IbaG is a small acid stress protein from Escherichia coli. The site considered here was a largely helical face, together with the adjoining loop and the start of a strand.

Target sequence: MENNEIQSVLMNALSLQEVHVSGDGSHFQVIAVGELFDGMSRVKKQQTVYGPLMEYIADNRIHAVSIKAYTPAEWARDRKLNGF

Starting antibody Fv: VH: QVQLVQSGAEVKKPGASVKVSCKASGYDFEFSLMHWVRQAPGQGLEWMGWIFPPEDMTNYAQKVQGRVTMTADTSTSTAYMDLRSLRSDDTAVYYCARLKGGSSSMVWGQGTTVTVSS VL: DIVMTQTPLSLSVTPGQPASISCKSSQSLVNKYGKIYLYWYLQKPGQPPQLLIYEASNRDSGVPDRFSGSGSGTDFTLKISRVEAEDVGIYYCMQSLSLRATFGQGTKVEIK

Here is the predicted structure of the unmutated complex.
């Protein structure tokens, strides 16, 4: 699966302000930024982003994925650490 | 090669719990769903649910919702199915399985017989 | 959940004769990429289910070519061109388009 396909899947399924995907076609890193994450635990944020990706993981279109989920306020603080 | 090896047979009384293990090898356990399926004597296959090891994400069949807990230990590549408040109609062979993908990745465990009798 | 309906539920076949099993799903099993999430299993007496056909028409490794699967959408067929004694058991169709997998009721195949 391509990085922009994963980005599109997440943007279409979730109310996110930003999605950044990097990876080598097998292992991906996802940064998801959205107001919907406000008040969620780390576990709930992870589950929320994994949800739309499950069919692709199950089909081996995505082999492995790591997720970082931020509110816009958290992202404003941390974006420089992720090279943005 | 993918292998799923399950724990041994169990005999339980009504009201007890059982925990069945499924040790996986030959694939990336962490990012793969593990399904549990059971089969009562003389009956068809009944899907029970799946576990996705990241954050122990689960989805359970309605019939067992509230009585089942599925977990995974990625350090040992082992999935677990814990069924509580056992009844006689829970007597079955319990399988772990991979139910999606191509030929080499769709594998079943050998089965674990659970007998619930007074 | 997606309902899977097999017919017939039982077959008695003279050795060397063909057999045919139908499986119907309550909704299409084809995803947006054209992949078909229909699978056939054989469960021999005393054994776990064994994959025969994946993605409606592909034989699993080591499965004899007398087994063939066909169909798309909601209607699927498993055919055995010449039934042999080793083919005795219960045949199940399964869908995994939904991650909540479901099975047909099973078709028991016996030698007459």
């Amino acid at each position: 699966m391509e990085n922009n396909e994963i980005q599109s899947v997440l943007m279409n399924a979730l109310s996110l302000q930003e999605v950044h995907v990097s990876g080598d076609g097998s292992h991906f890193q996802v940064i998801a930024v959205g107001e919907l994450f406000d008040g969620m635990s780390r576990v709930k944020k992870q589950q929320t982003v994994y949800g739309p990706l499950m069919e692709y993981i199950a089909d081996n279109r995505i082999h492995a994925v790591s997720i970082k989920a931020y509110t816009p306020a958290e992202w404003a603080r941390d974006r420089k650490l992720n090279g943005f | 090669q993918v292998q799923l090896v399950q724990s041994g047979a169990e005999v339980k009384k009504p009201g007890a719990s059982v925990k069945v293990s499924c040790k996986a090898s030959g694939y990336d356990f962490e990012f793969s769903l593990m399904h549990w399926v059971r089969q009562a004597p003389g009956q068809g296959l009944e899907w029970m649910g799946w576990i996705f090891p990241p954050e122990d994400m689960t989805n359970y069949a309605q019939k067992v919702q509230g009585r089942v807990t599925m977990t995974a230990d990625t350090s040992t590549s082992t999935a677990y199915m814990d069924l509580r408040s056992l009844r006689s109609d829970d007597t079955a062979v319990y399988y772990c399985a991979r139910l999606k993908g191509g030929s080499s990745s769709m594998v079943w465990g050998q089965g674990t017989t659970v007998t619930v009798s007074s | 959940d997606i309902v899977m309906t097999q017919t017939p539920l039982s077959l008695s076949v003279t050795p060397g004769q063909p057999a045919s099993i139908s499986c119907k799903s309550s909704q299409s099993l084809v995803n947006k990429y054209g992949k078909i999430y229909l699978y056939w299993y054989l469960q021999k007496p005393g054994q776990p289910p064994q994959l025969l056909i994946y993605e409606a028409s592909n034989r699993d490794s080591g499965v004899p070519d007398r087994f063939s699967g066909s169909g798309s959408g909601t209607d699927f067929t498993l055919k055995i061109s010449r039934v042999e004694a080793e083919d005795v058991g219960i045949y199940y169709c399964m869908q995994s388009l939904s991650l909540r997998a479901t099975f047909g009721q099973g078709t028991k195949v016996e030698i007459k």

Residues are numbered sequentially along each chain, and those without a chain label belong to the target. All structures and binding outcomes were predictions, with no experimental measurement behind them.

## Candidate 1

Heavy-chain D28L/F31S/M57T was combined with light-chain L99W. In that order, the old residues had touched target H63; A64 and V65; Q47, Y50 and M54; and M54. Basically, the set pushed predicted binding sharply downward, and the starting design remained the running best. No reliable pose emerged, and no single change could be blamed.

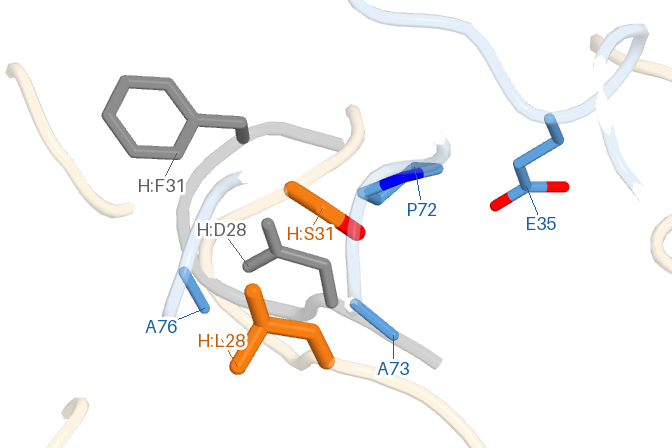
Heavy-chain F31S/D28L (old side chains gray, new orange), with the old binder overlaid on the new pose beside target E35, P72, A73 and A76 (blue). Throughout, dashed lines are the polar contacts of just the one model drawn; the text follows the consensus of the predictions, so the two can differ.

## Candidate 2

Heavy-chain S103T altered a CDR-H3 serine with no lasting target contact. Against the running best, predicted binding came out equivalent, and the change was dropped. Threonine found no partner either, although a few contacts shifted elsewhere.

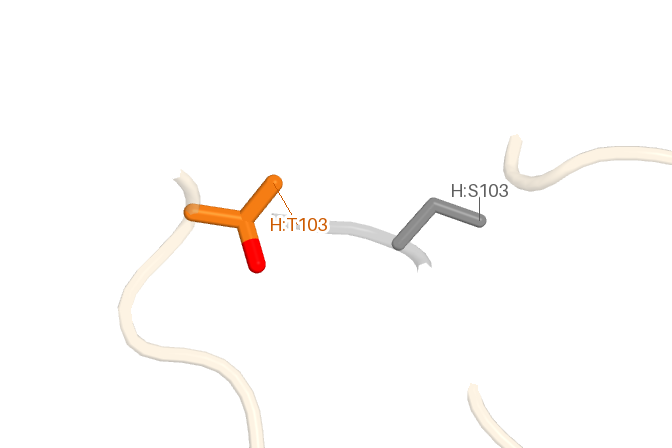
Heavy-chain S103T, with the old binder overlaid on the new pose and no target residue in range.

## Candidate 3

Heavy-chain M57Q replaced the CDR-H2 methionine lying against target Q47, Y50 and M54. Compared with the running best, it was predicted to bind far more weakly and was discarded. The antibody could no longer be placed with confidence. Glutamine is close to methionine in length, so its polar amide probably suited this largely nonpolar patch poorly.

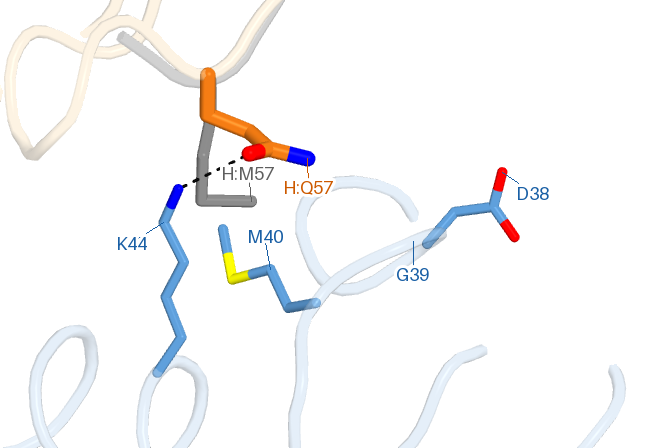
Heavy-chain M57Q, with the old binder overlaid on the new pose beside target D38, G39, M40 and K44.

## Candidate 4

Heavy-chain P54K/L99K/S104L came with light-chain Y37K. The proline had rested on target Y50, the leucine and serine had no steady partners, and the tyrosine had hydrogen-bonded to D59. With these changes applied, binding was expected to strengthen greatly, and the candidate became the running best.

Light-chain K37 formed a salt bridge with target D59, while heavy-chain L104 lay against D59 and N60. Heavy-chain K54 kept the Y50 contact, and heavy-chain K99 grazed A58. Charge pairing and added packing around D59 plausibly explained the gain, though no change was tested alone.

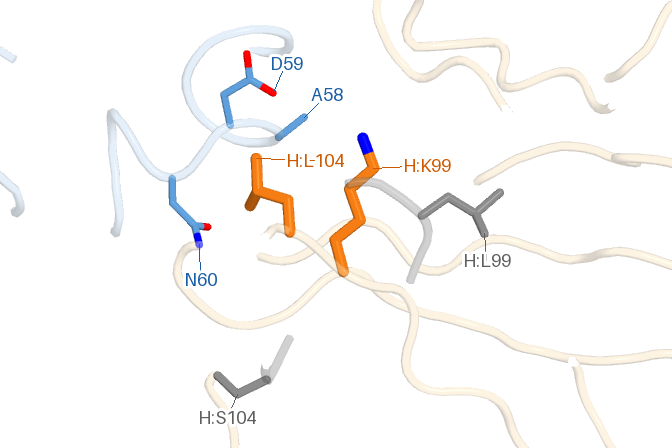
Heavy-chain S104L/L99K, with the old binder overlaid on the new pose beside target A58, D59 and N60.

## Candidate 5

Heavy-chain E55V/D56G/S105A was joined by light-chain L97V. The glutamate had made a salt bridge with target R42, contacts with Q46 and Y50, and a backbone hydrogen bond to Q47. The aspartate had brushed Q47, and the other two had no steady contacts. The predicted effect was stronger binding, and all four changes were carried forward.

Heavy-chain V55 gave up the salt bridge but kept the backbone bond and nestled against target Q46, Q47 and Y50. Compact packing may have been worth more than the ion pair, but the other changes could also have contributed.

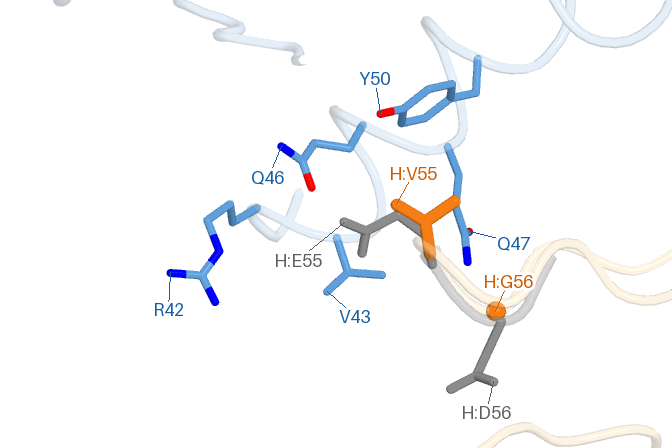
Heavy-chain E55V/D56G beside target R42, V43, Q46, Q47 and Y50.

## Candidate 6

Heavy-chain L33V/W50Y/F52M and light-chain L99K altered four residues touching target M54; the phenylalanine also reached Y50 and I57. In essence, the set drove predicted binding far downward and was discarded. No dependable pose remained, perhaps because smaller side chains and a new charge had dismantled the hydrophobic enclosure of M54.

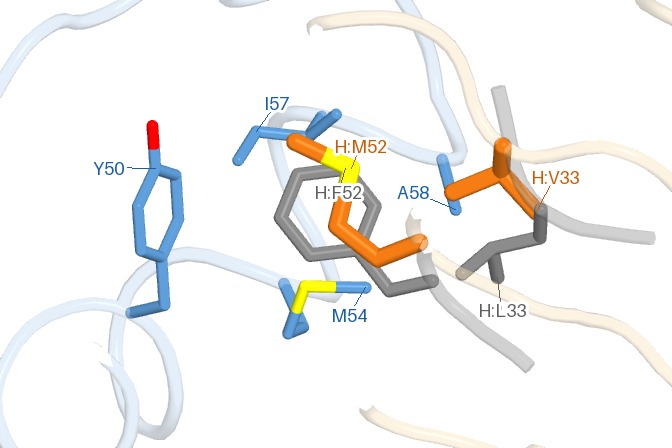
Heavy-chain F52M/L33V beside target Y50, M54, I57 and A58.

## Candidate 7

Heavy-chain D28N/F31N/V55M/L104S replaced residues that had, respectively, grazed target H63, covered A64 and V65, met Q46, Q47 and Y50, and lain against D59 and N60. Set against the running best, predicted binding was worse, and nothing was kept.

The methionine additionally reached target V43, but the asparagine replacing phenylalanine lost V65, and the serine traded packing for a hydrogen bond to the D59 backbone. Lost nonpolar contact was one possible cause.

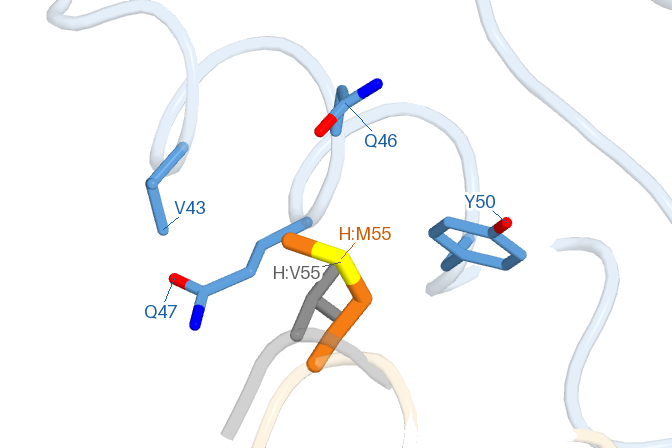
Heavy-chain V55M beside target V43, Q46, Q47 and Y50.

## Candidate 8

Heavy-chain S32N changed a CDR-H1 serine that had no regular partner. The candidate and the running best were equivalent in predicted binding, so serine stayed. Asparagine only skimmed target N60, apparently too lightly to matter.

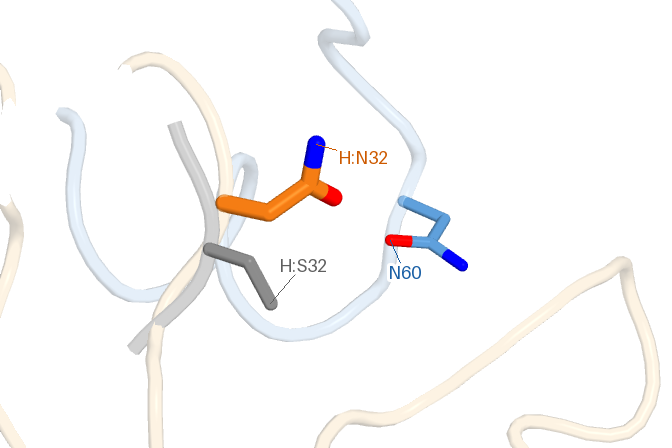
Heavy-chain S32N beside target N60.

## Candidate 9

Heavy-chain V55M/L104S/M106L accompanied light-chain V97L. The first position had touched target Q46, Q47 and Y50, the second D59 and N60, and the others nothing consistently. Once these changes were applied, binding was expected to weaken, and they were set aside.

Methionine again reached target V43, and serine hydrogen-bonded to D59. The shared setback with candidate 7 cast suspicion on heavy-chain V55M/L104S without separating the two.

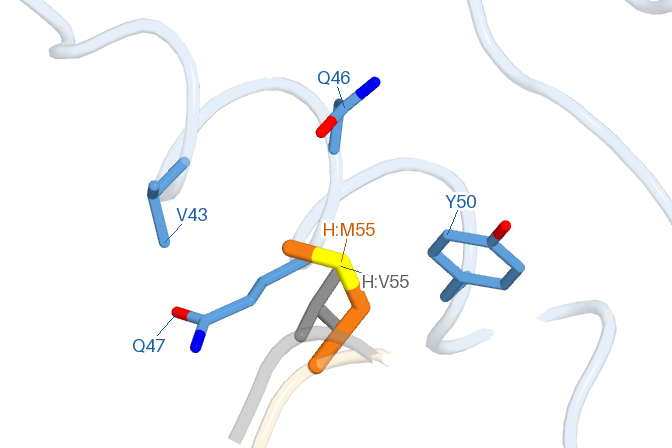
Heavy-chain V55M with target V43, Q46, Q47 and Y50.

## Candidate 10

In heavy-chain E30D/F31N/K54P/K100S, only the middle two positions had held steady contacts, the phenylalanine with target A64 and V65 and the lysine with Y50. The computed effect was neither stronger nor weaker binding, and the running best stood. Asparagine retained only A64 and proline lost Y50, suggesting that the missing contacts were dispensable or were offset by another change.

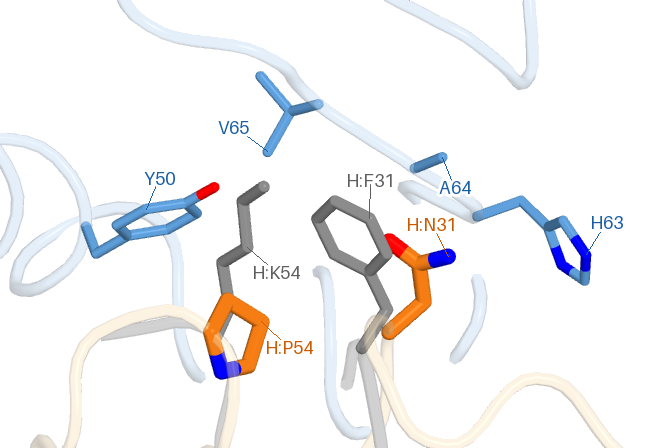
Heavy-chain F31N/K54P beside target Y50, H63, A64 and V65.

## Candidate 11

Heavy-chain F31I/W50F/L104N was paired with light-chain K32L. The heavy-chain residues had contacted target A64 and V65; M54; and D59 and N60. The lysine had formed a salt bridge with E55 and a hydrogen bond to Y56. Overall, the set sent predicted binding steeply downward and was rejected. The pose became uncertain, so lost packing and charge pairing could only be suspected.

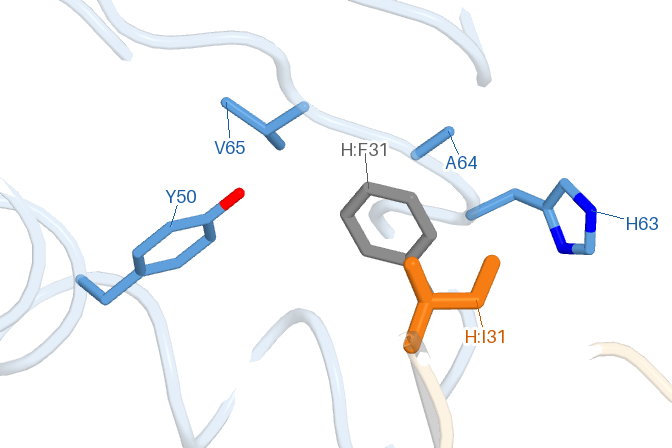
Heavy-chain F31I beside target Y50, H63, A64 and V65.

## Candidate 12

Heavy-chain F31N/G102S/S103T came with light-chain N31D. The phenylalanine had covered target A64 and V65, the CDR-H3 pair had no stable contacts, and the light-chain asparagine had grazed D59. Relative to the running best, predicted binding was about level, and the changes were not retained.

Heavy-chain N31 held only target A64, and light-chain D31 put a like charge near D59. A new salt bridge from heavy-chain K99 to D59 may have compensated.

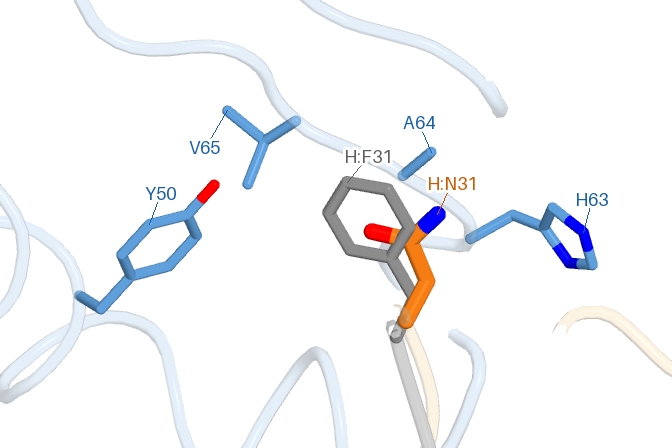
Heavy-chain F31N beside target Y50, H63, A64 and V65.

## Candidate 13

Heavy-chain L33M/K99V/G101A was combined with light-chain N31K. The leucine had pressed on target M54, while the others had lightly touched A58, N60 and D59, respectively. Beside the running best, this candidate was far weaker in predicted binding and was dropped.

Methionine reached both target M54 and A58, and the new lysine paired with D59. However, light-chain K32 lost its E55 salt bridge and sat near the positively charged R61, while packing on N60 and R61 was lost. These disturbances may have outweighed the local gains.

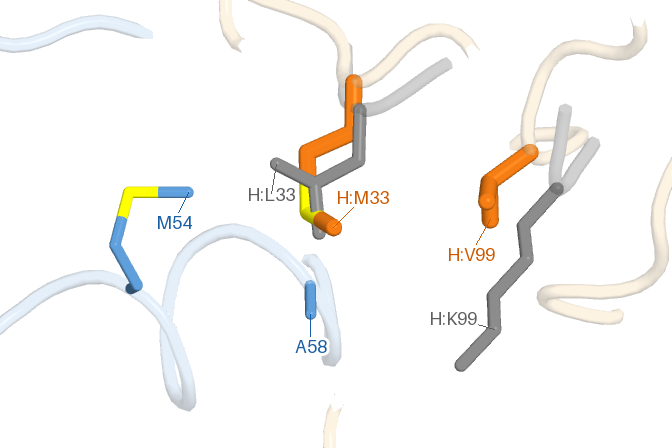
Heavy-chain L33M/K99V beside target M54 and A58.

## Candidate 14

Heavy-chain F31N, now alone, removed the ring covering target A64 and V65. With it applied, binding was expected to persist about unchanged, and phenylalanine stayed. Asparagine kept A64 and heavy-chain K54 hydrogen-bonded to the V65 backbone, although some CDR-H2 packing was lost. As in candidates 10 and 12, the ring appeared inessential.

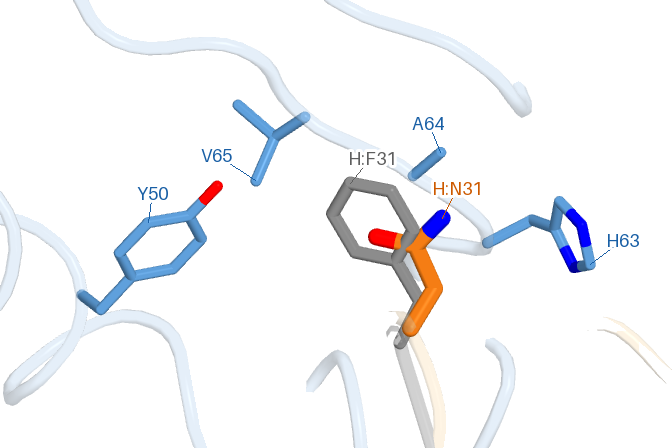
Heavy-chain F31N with target Y50, H63, A64 and V65.

## Candidate 15

Heavy-chain M57F replaced the methionine touching target Q47, Y50, G51 and M54. The modelled effect was weaker binding, so methionine was retained. Phenylalanine touched the same residues, and the contacts did not explain the decline. A rigid ring may have followed the helix surface less well than a flexible chain.

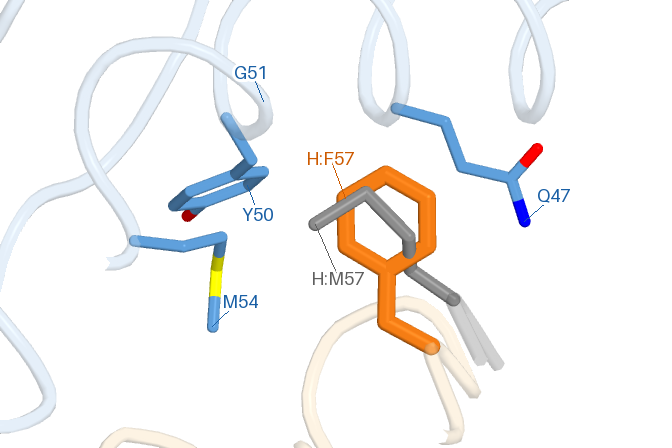
Heavy-chain M57F beside target Q47, Y50, G51 and M54.

## Candidate 16

Heavy-chain W50L/F52W/M57S/L104N changed three CDR-H2 residues around target M54, two of which also met Y50, and the leucine against D59 and N60. Basically, it pushed predicted binding far downward and was discarded. No trustworthy pose was found; reshaping the hydrophobic centre was a plausible cause, though no change was isolated.

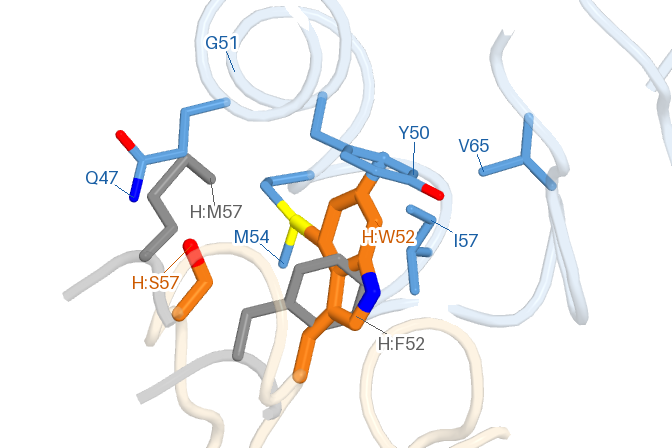
Heavy-chain F52W/M57S beside target Q47, Y50, G51, M54, I57 and V65.

## Candidate 17

Heavy-chain K100S replaced a CDR-H3 lysine that had touched target A58 and D59 at the start but no longer had a steady partner. Against the running best, predicted binding came out slightly better, and the change was kept. Serine had no steady partner either, so the contacts left this small gain unexplained.

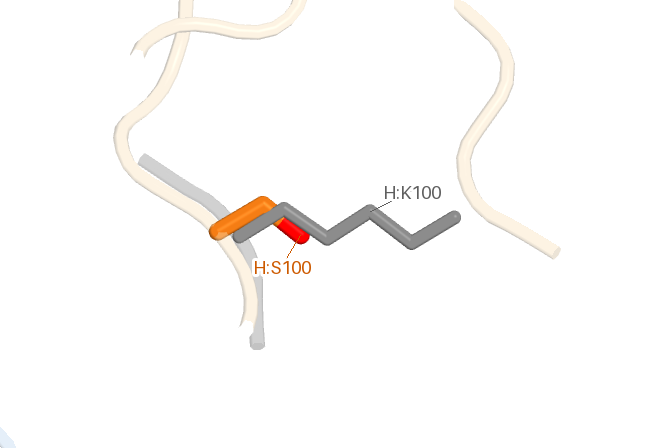
Heavy-chain K100S, with no target residue near enough to draw.

## The resulting interface

Candidate 17 was the overall best, with predicted binding far better than at the start. It carried heavy-chain P54K/E55V/D56G/L99K/K100S/S104L/S105A and light-chain Y37K/L97V.

Final sequence: VH: QVQLVQSGAEVKKPGASVKVSCKASGYDFEFSLMHWVRQAPGQGLEWMGWIFPKVGMTNYAQKVQGRVTMTADTSTSTAYMDLRSLRSDDTAVYYCARKSGGSLAMVWGQGTTVTVSS VL: DIVMTQTPLSLSVTPGQPASISCKSSQSLVNKYGKIKLYWYLQKPGQPPQLLIYEASNRDSGVPDRFSGSGSGTDFTLKISRVEAEDVGIYYCMQSVSLRATFGQGTKVEIK

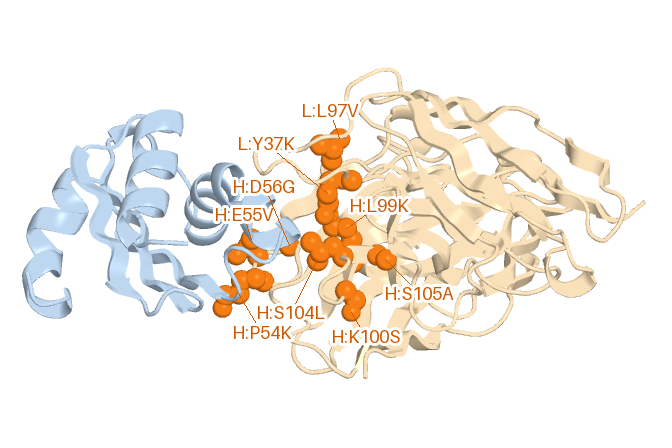
The whole final complex, with the target pale blue, the binder pale orange and side chains that differ from the start as orange spheres.

The predictions favored a hydrophobic enclosure around target M54 and neighbouring Y50, built from heavy-chain L33, W50, F52 and M57 and light-chain L99. The evidence was clearest at heavy-chain 57, where flexible, nonpolar methionine surpassed both glutamine and phenylalanine. Around this centre, grouped changes pointed to a compact valine at heavy-chain 55, a leucine at heavy-chain 104 against target D59, and lysines at light-chain 32 and 37 to pair with target E55 and D59.

Heavy-chain 31 tolerated asparagine, and heavy-chain 100 slightly preferred serine to lysine. The predictions argued against remodelling several residues around target M54 at once, combining heavy-chain V55M with L104S, or adding contacts at the expense of the salt bridge to target E55.